The target is ClpS, the bacterial ATP-dependent Clp protease adapter protein.

Target sequence: MSEWQQDPQHDFESHVEEDLQEPPMYKVLLHNDDYTTMDFVVEILQRVFNKSHSEAVRIMLNVHHNGIGVCGIYPAEVAETKVAMVHHLARQNGYPLRCSMEEA

Starting nanobody, numbered sequentially along the chain: QVQLVESGGGLVRPGGSLRLSCAASGSTSRIVAMGWYRQAPGKQRELVARITDDGSTVYADSVKGRFTISRDNAKNAVYLQMNSLKPEDTAVYYCNAIAKIGYPVDYWGQGTQVTVSS

Predicted complex (target, then binder):
């Protein structure tokens, strides 16, 4: 058997693994406004972010009281999709609800 | 507390028009938006139109160019002029108000039936 230490594919894979880091993770945030109702925010958190009712209520209250609430933490592509979904649903219902993402 | 009373529904032929009215009473000083939703049998309730206290309006894509929402601030009333009606506009139409009592909360009317058919 030849020694695998001189296999260029193994050296590449080892180097790649050594250079790879966990992908950057992003918080997805909801922002308070004067028009988006609490029931709609809870609905969004359940439908888009798969929160239980009690978790959705807690986050909704954070949005109301603190101005922002964290909906979850995701890789960039997933976070972007969640932001787009929230904006689409909010605008279909005539709400100015804003969703954003920031590196965790 | 806010109470909403709708009127103006009815039966109309395709291509016809109707005007819906909704009057708000009670604690109306906190109302920040009023609007209309509709629900057809077996479907989810959907937004039709909304007007905010700054006069901004939003319409569902399916009704743009045919429906017009307007407001009379002195009467705390909102109106929906519905032109070029189609059978797919058949639904119960609900008046909605958003009042900010600490945080924004929905109030709903009992609904008025709109039927568009030959």
């Amino acid at each position: 058997m030849s020694e695998w230490q001189q296999d260029p594919q193994h050296d590449f894979e080892s180097h790649v693994e050594e250079d790879l880091q966990e992908p950057p993770m992003y918080k997805v945030l909801l922002h308070n406004d004067d028009y988006t109702t609490m029931d709609f925010v809870v609905e969004i958190l359940q439908r888009v972010f798969n929160k239980s009712h009690s978790e959705a209520v807690r986050i909704m209250l954070n949005v109301h009281h603190n101005g922002i609430g964290v909906c979850g933490i995701y890789p960039a592509e997933v976070a972007e999709t969640k932001v787009a979904m929230v904006h689409h649903l909010a605008r279909q219902n005539g709400y100015p609800l804003r969703c954003s993402m920031e590196e965790a | 507390q806010v109470q909403l009373v709708e009127s103006g529904g009815g039966l109309v032929r395709p291509g016809g028009s109707l005007r819906l009215s909704c009057a708000a009473s009670g604690s109306t000083s906190r109302i920040v938006a009023m609007g209309w939703y509709r629900q057809a049998p077996g479907k989810q309730r959907e937004l039709v139109a909304r007007i905010t206290d700054d006069g901004s309006t939003v319409y569902a894509d399916s009704v743009k160019g045919r429906f017009t929402i307007s407001r009379d601030n002195a009467k705390n009333a909102v109106y929906l002029q519905m032109n070029s009606l189609k059978p797919e506009d058949t639904a119960v139409y609900y008046c909605n108000a958003i009042a900010k009592i600490g945080y924004p909360v929905d109030y709903w009317g009992q609904g008025t039936q709109v039927t568009v058919s030959s």

Nothing here comes from a binding experiment; every structure and outcome is a prediction.

Trial 1. The binder's V32, in CDR1, packs against Y35 in a target loop. Could V32→W give a tighter hold than the starting design, the first incumbent?

Result: No, the predicted hold is far looser. The variant has no reliable placement on the target, possibly because tryptophan is too large for the space beside Y35.

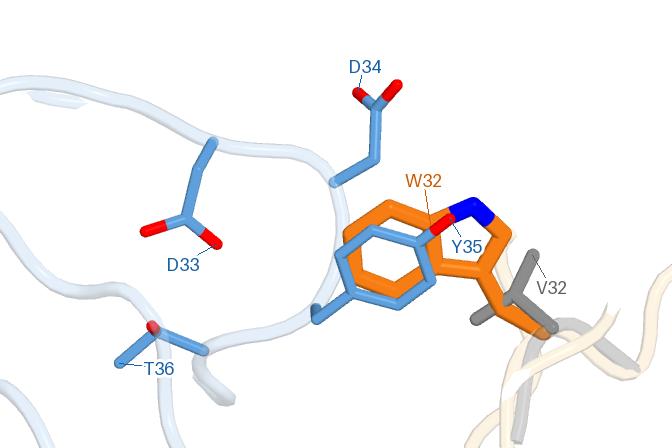
V32→W overlaid on the incumbent's pose near target D34 and Y35, with the old side chain gray, the new one orange and target residues blue. Throughout, dashed lines are the polar contacts of just the one model drawn; some don't hold up in repeat predictions, and the text doesn't count them.

Trial 2. In the binder's CDR3, I98 touches target T37, while P104 lies along target D34 to T37 and forms a backbone hydrogen bond with M38. How does predicted affinity change with I98→V and P104→A?

Result: It falls steeply, and the binding geometry becomes uncertain. Both replacements remove nonpolar surface, and alanine also lacks proline's rigidity, but their effects cannot be separated.

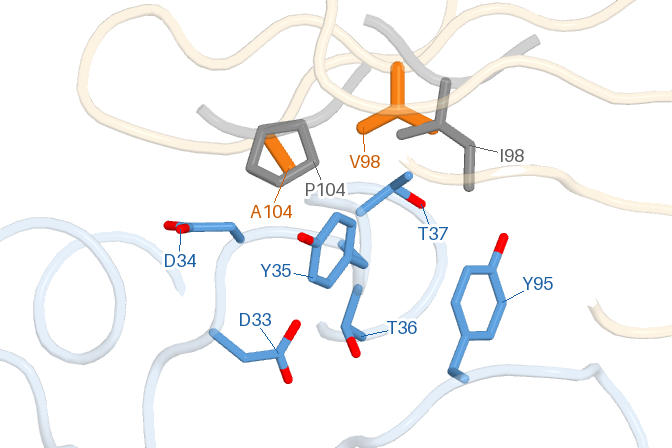
I98→V and P104→A beside target D33 to T37 and Y95.

Trial 3. Like I98, the binder's D106 in CDR3 packs against target T37. It also hydrogen-bonds to T37 and sits near the like-charged target D39. Which binds more strongly, the incumbent or a variant with I98→F and D106→L?

Result: The incumbent is predicted to be far stronger. No dependable pose emerges for the variant. Leucine removes a potential repulsion but cannot make the side-chain hydrogen bond, and phenylalanine may crowd the target loop.

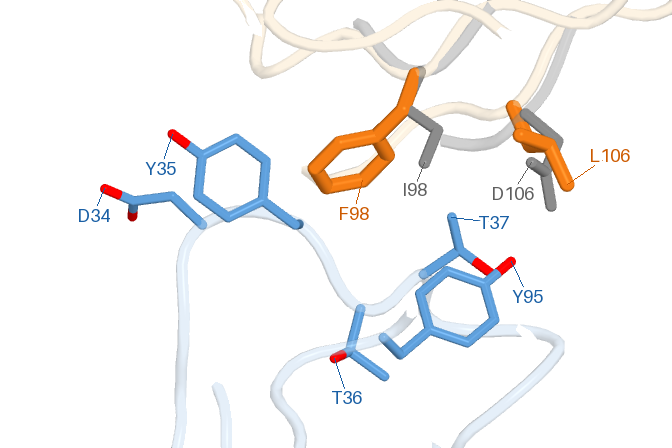
I98→F and D106→L overlaid on the incumbent's pose near target Y35, T37 and Y95.

Trial 4. Could I98→Y alone, at the binder's contact with target T37, tighten the hold?

Result: No, the modelled hold is looser, and the variant cannot be placed with confidence. This single replacement suggests that a long, flat ring fits the site less well than a branched aliphatic side chain.

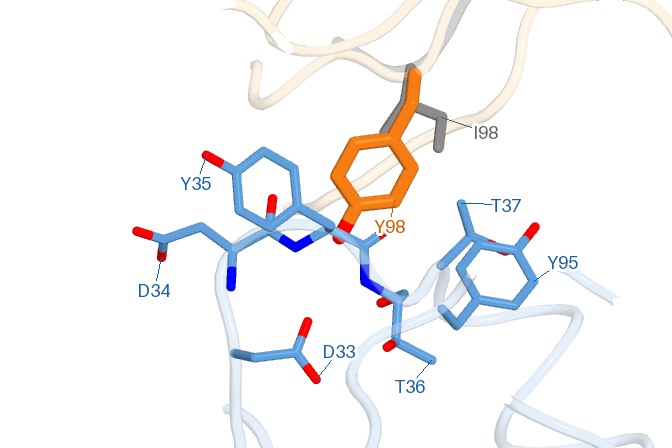
I98→Y overlaid on the incumbent's pose near target Y35, T37 and Y95.

Trial 5. The binder's K100, in CDR3, packs against target D34 and forms a salt bridge with it, while D106 hydrogen-bonds to target T37. What happens to predicted affinity with K100→L and D106→M?

Result: It drops sharply, leaving no trustworthy pose. Neither nonpolar side chain can reproduce the polar interaction it replaces, although either replacement could account for the loss.

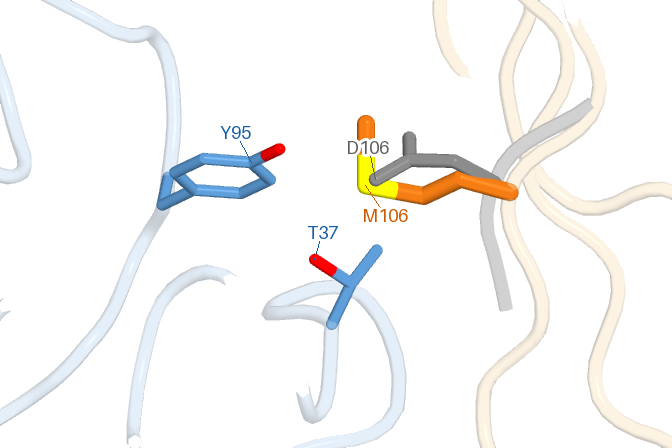
D106→M overlaid on the incumbent's pose near target T37 and Y95.

Trial 6. A variant combines I98→F and D106→E, replacing binder residues that both touch target T37. How does it rank against the incumbent?

Result: The incumbent is expected to bind much more strongly, and the variant's position is unresolved. Keeping the negative charge at 106 does not rescue a design carrying F98. The ring may be responsible, or the longer glutamate may fit poorly near T37 and D39.

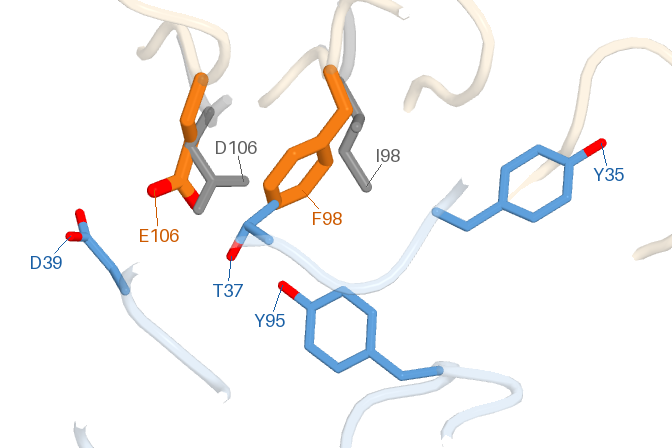
I98→F and D106→E overlaid on the incumbent's pose near target T37 and D39.

Trial 7. The binder's K100 pairs with target D34, and Y103, also in CDR3, rests against the target's helical residues M38 and H64. Could K100→S with Y103→L strengthen the hold?

Result: No, the predicted hold stays similar, and the incumbent remains. The variant binds in a different pose, with S100 against M38 and L103 against D34 and Y35. These new contacts may offset the lost ones, so the tie says little about the salt bridge's value in the original pose.

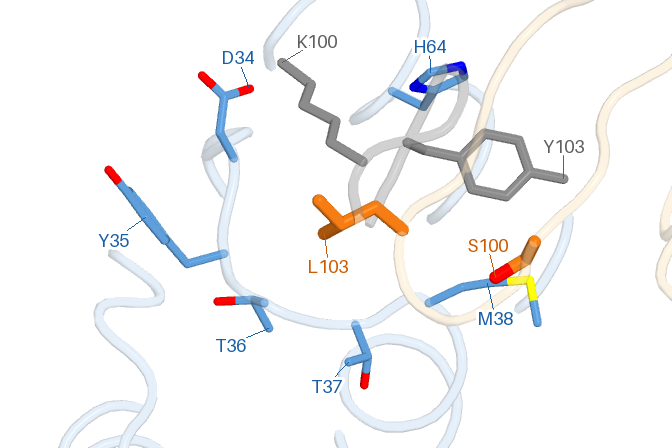
K100→S and Y103→L with target D34, Y35, M38 and H64.

Trial 8. The binder's P104 runs along target D34 to T37 and bonds to the M38 backbone, while its neighbour V105 only grazes T37. How would you describe the change in predicted affinity from P104→N and V105→I?

Result: Predicted affinity rises greatly, and this variant becomes the incumbent. N104 hydrogen-bonds to the backbone of target D33, D34 and T36, packs along Y35 to T37 and keeps the M38 bond. I105 still only grazes T37. Elsewhere, Y103 gains contact with target L61, while the binder's R50 loses a hydrogen bond to the G94 backbone and K100 stops packing on D34.

Asparagine's amide can both donate and accept hydrogen bonds, which proline's ring cannot. That is the likeliest source of the gain, though the replacements are not tested separately.

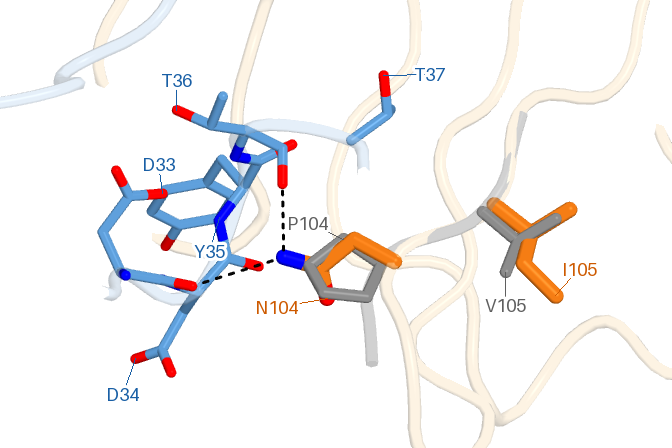
P104→N and V105→I beside target D33 to T37.

Trial 9. The binder's N104 now bonds to the target loop's backbone, and I105 brushes T37. Which binds more strongly, the incumbent or a variant with N104→T and I105→N?

Result: The incumbent is predicted to be stronger. T104 retains packing on Y35 and T37 and the backbone bond to M38, but loses the bonds to D33, D34 and T36. N105 only skims T37 and M38. Polarity alone seems insufficient at 104, where asparagine's reach and geometry probably matter, although N105 may share the blame.

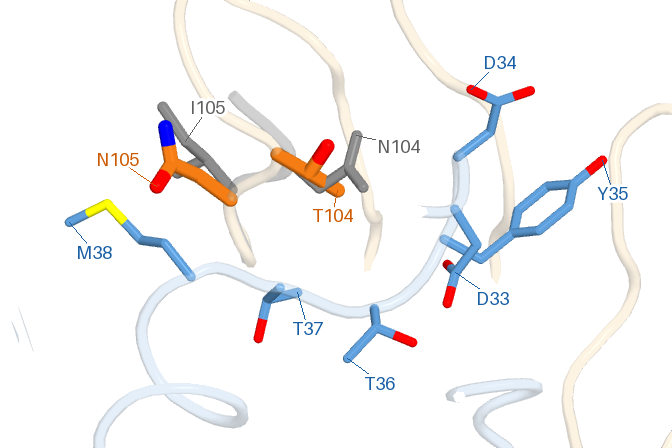
N104→T and I105→N beside target D33 to M38.

Trial 10. The binder's T52, in CDR2, packs against target Y35. Could T52→L give a tighter hold?

Result: Yes, the computed hold is tighter, and L52 is carried forward in the new incumbent. Its partner is still Y35. Leucine's larger, wholly nonpolar side chain probably covers the aromatic ring better than threonine does.

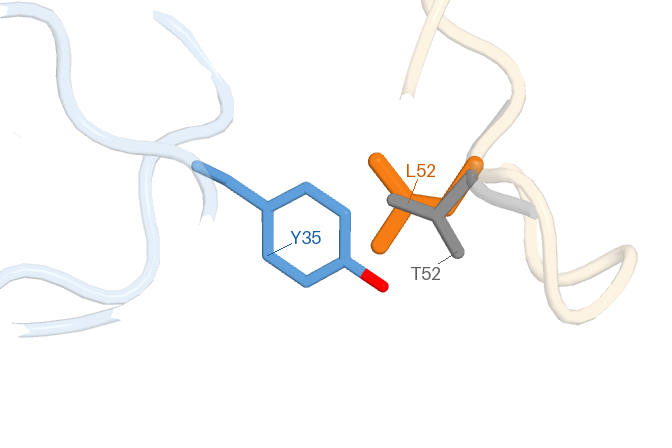
T52→L beside target Y35.

Trial 11. The binder's V32 touches target Y35, and G102 in CDR3 lies at the edge of contact with target H64. How does predicted affinity respond to V32→I and G102→W?

Result: It falls a long way. I32 still packs on Y35, and W102 makes a backbone hydrogen bond to H64. However, N104 loses its bond to D33 and its packing on T36 while gaining contact with T37, and the binder's framework residue L47 loses contact with target Q92. Added bulk at either position may disturb the fit of CDR3.

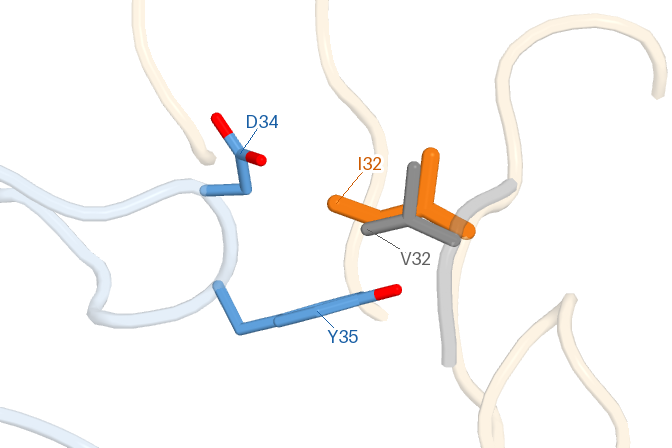
V32→I beside target D34 and Y35.

Trial 12. V32→L is the only replacement, again at the binder's CDR1 contact with target Y35. Which ranks higher, variant or incumbent?

Result: The incumbent, by a wide predicted margin. L32 reaches Y35, but the pose shifts. The binder's L47 leaves target Q92, V58 leaves G94, and K100 loses its salt bridge to D34. Together with the tryptophan and isoleucine variants, this suggests that position 32 has little room for anything larger than valine.

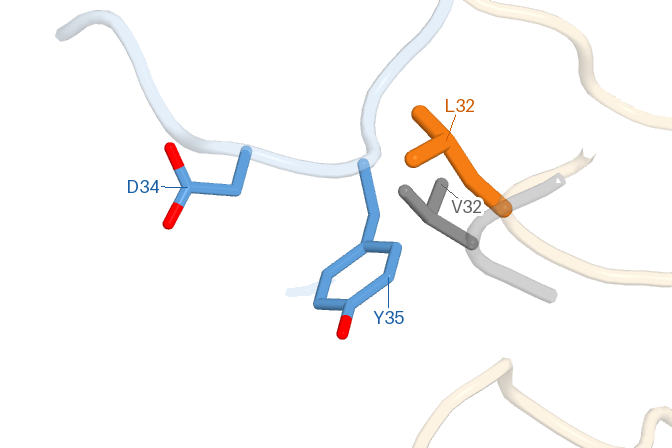
V32→L beside target D34 and Y35.

Trial 13. The binder's D53, in CDR2, hydrogen-bonds to target Y35. Could D53→F tighten the hold?

Result: No, the hold is predicted to loosen. F53 makes only glancing contact with Y35, so the hydrogen bond appears to be lost without useful ring stacking in return.

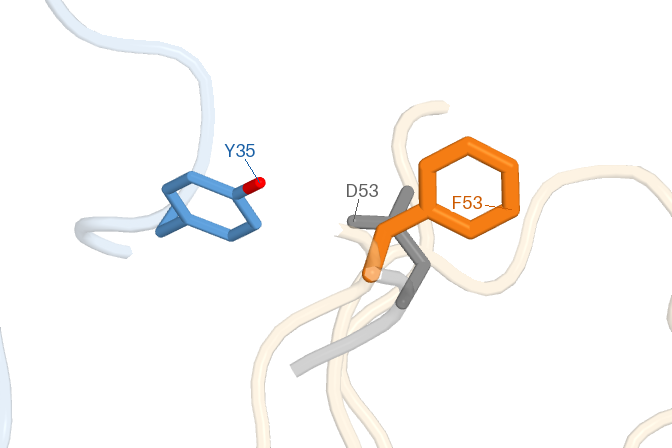
D53→F beside target Y35.

Trial 14. In the incumbent, the binder's I98 packs against target Y35, T37 and Y95. What change in predicted affinity follows from I98→W?

Result: Predicted affinity falls heavily, with no credible pose. Every aromatic replacement at 98, alone or paired, has fared poorly, which suggests that the space among these target residues is too confined for a ring.

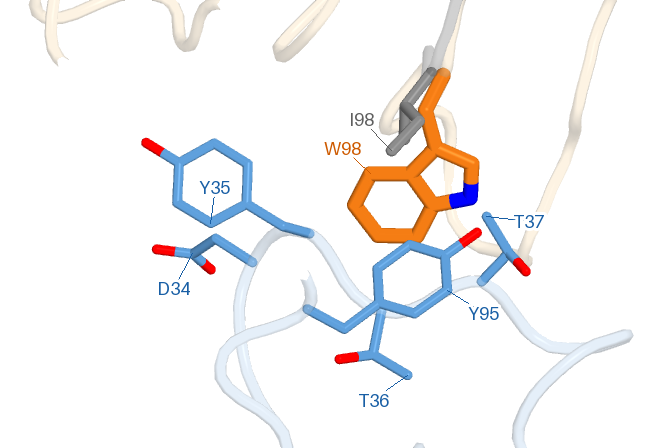
I98→W overlaid on the incumbent's pose near target Y35, T37 and Y95.

Trial 15. The binder's R50, in CDR2, hydrogen-bonds to the backbone of target N93. Y103 packs on target M38, L61 and H64 and hydrogen-bonds to H65. Which binds more strongly, the incumbent or a variant with R50→Y and Y103→T?

Result: The incumbent is modelled as far stronger, and the variant finds no convincing placement. Tyrosine may be unable to reproduce arginine's bond, and threonine offers little nonpolar surface to M38. The paired replacements leave the cause open.

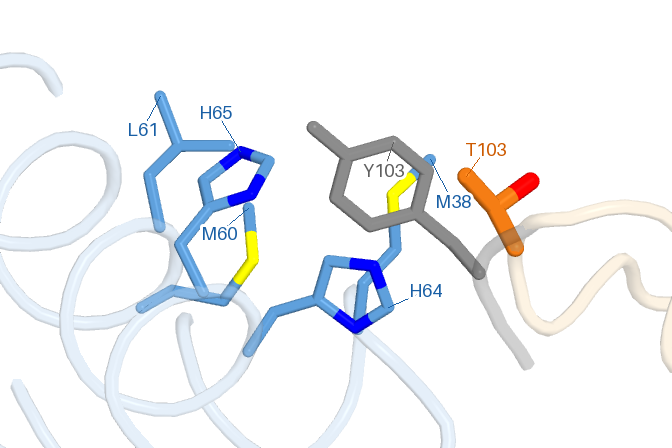
Y103→T overlaid on the incumbent's pose near target M38, L61, H64 and H65.

Trial 16. Could D53→L, replacing the binder's hydrogen-bond partner for target Y35, give a firmer hold?

Result: No, the expected hold is weaker. Like phenylalanine, leucine here scarcely reaches Y35. Leucine helps at neighbouring position 52, but 53 seems to need a hydrogen-bonding group, plausibly to meet the tyrosine's hydroxyl.

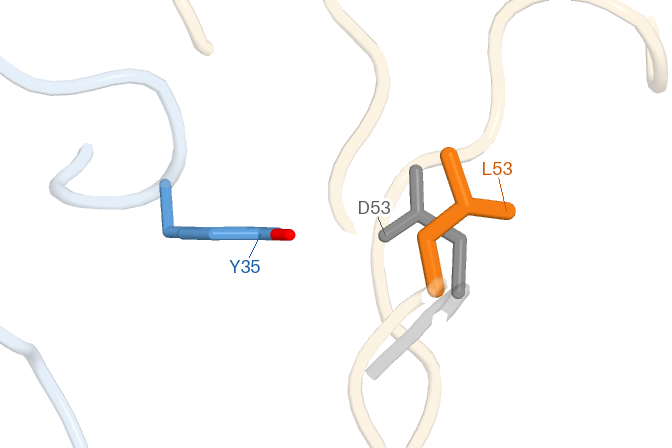
D53→L beside target Y35.

Trial 17. The binder's V58, in CDR2, packs against G94 in a target loop. How does V58→S alter predicted affinity?

Result: Predicted affinity falls. S58 is almost out of contact with G94, and N104's added packing on T37 does not compensate. Glycine has no side chain to offer, so the binder probably needs valine's nonpolar bulk to reach the backbone there.

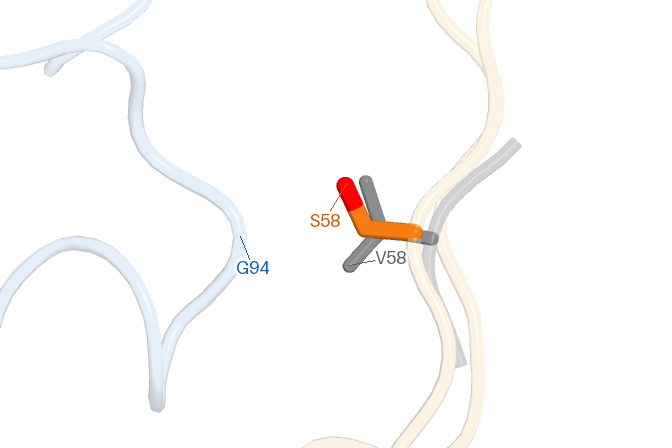
V58→S beside target G94.

Trial 18. The binder's D54, in CDR2, has no stable target contact, while Y103 touches target M38, L61 and H64 and bonds to H65. How does a variant with D54→T and Y103→V rank against the incumbent?

Result: The variant is predicted to be stronger and becomes the incumbent. T54 just brushes Y35. V103 keeps the packing on M38 and H64 but gives up L61 and H65, so the contacts do not explain the gain. Removing a negative charge may help against this acidic target surface, or valine may fit more comfortably, but neither replacement is isolated.

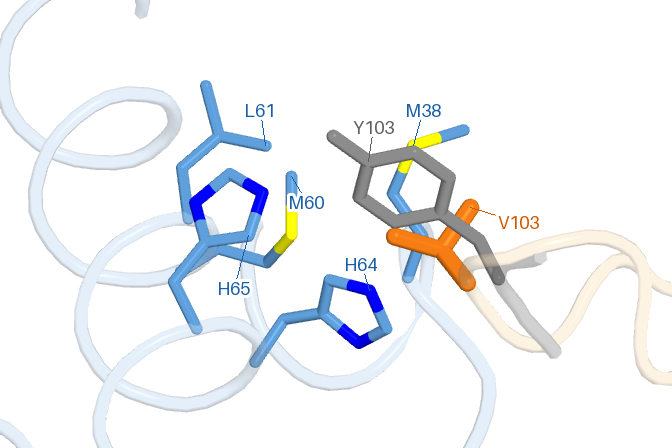
Y103→V beside target M38, L61, H64 and H65.

That variant is the best design overall. It carries T52→L, D54→T, Y103→V, P104→N and V105→I, has a confidently modelled interface, and is predicted to bind far more strongly than the starting nanobody.

Final sequence: QVQLVESGGGLVRPGGSLRLSCAASGSTSRIVAMGWYRQAPGKQRELVARILDTGSTVYADSVKGRFTISRDNAKNAVYLQMNSLKPEDTAVYYCNAIAKIGVNIDYWGQGTQVTVSS

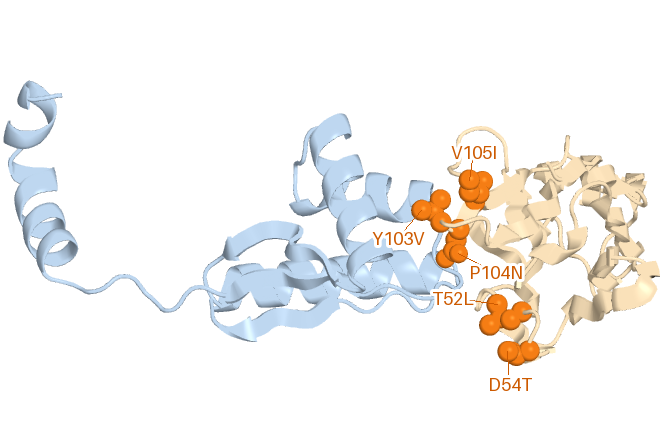
The final complex, with the target pale blue, the binder pale orange and side chains that differ from the start shown as orange spheres.

The predictions favor a binder that closely follows the target's D33 to T37 loop and the adjoining M38. They favor asparagine at binder position 104 to hydrogen-bond with that loop's backbone, although the evidence comes from paired replacements. Around target Y35, they favor a compact valine at 32, a nonpolar leucine at 52, a hydrogen-bonding aspartate at 53 and an aliphatic isoleucine at 98, which also touches T37.

On the target's N93 and G94 side, the favored design has V58 against G94, L47 against N93, and hydrogen bonds to N93 from R50 and the binder's framework Y37. It also keeps K100 paired with target D34 and D106 against T37, despite the nearby D39. Of these binder residues, only V58 is tested alone. At 103, valine is enough to contact M38 and H64.

The predictions argue against enlarging position 32, placing an aromatic ring at 98, trading the hydrogen bond at 53 for a nonpolar side chain, or shrinking 58 to serine.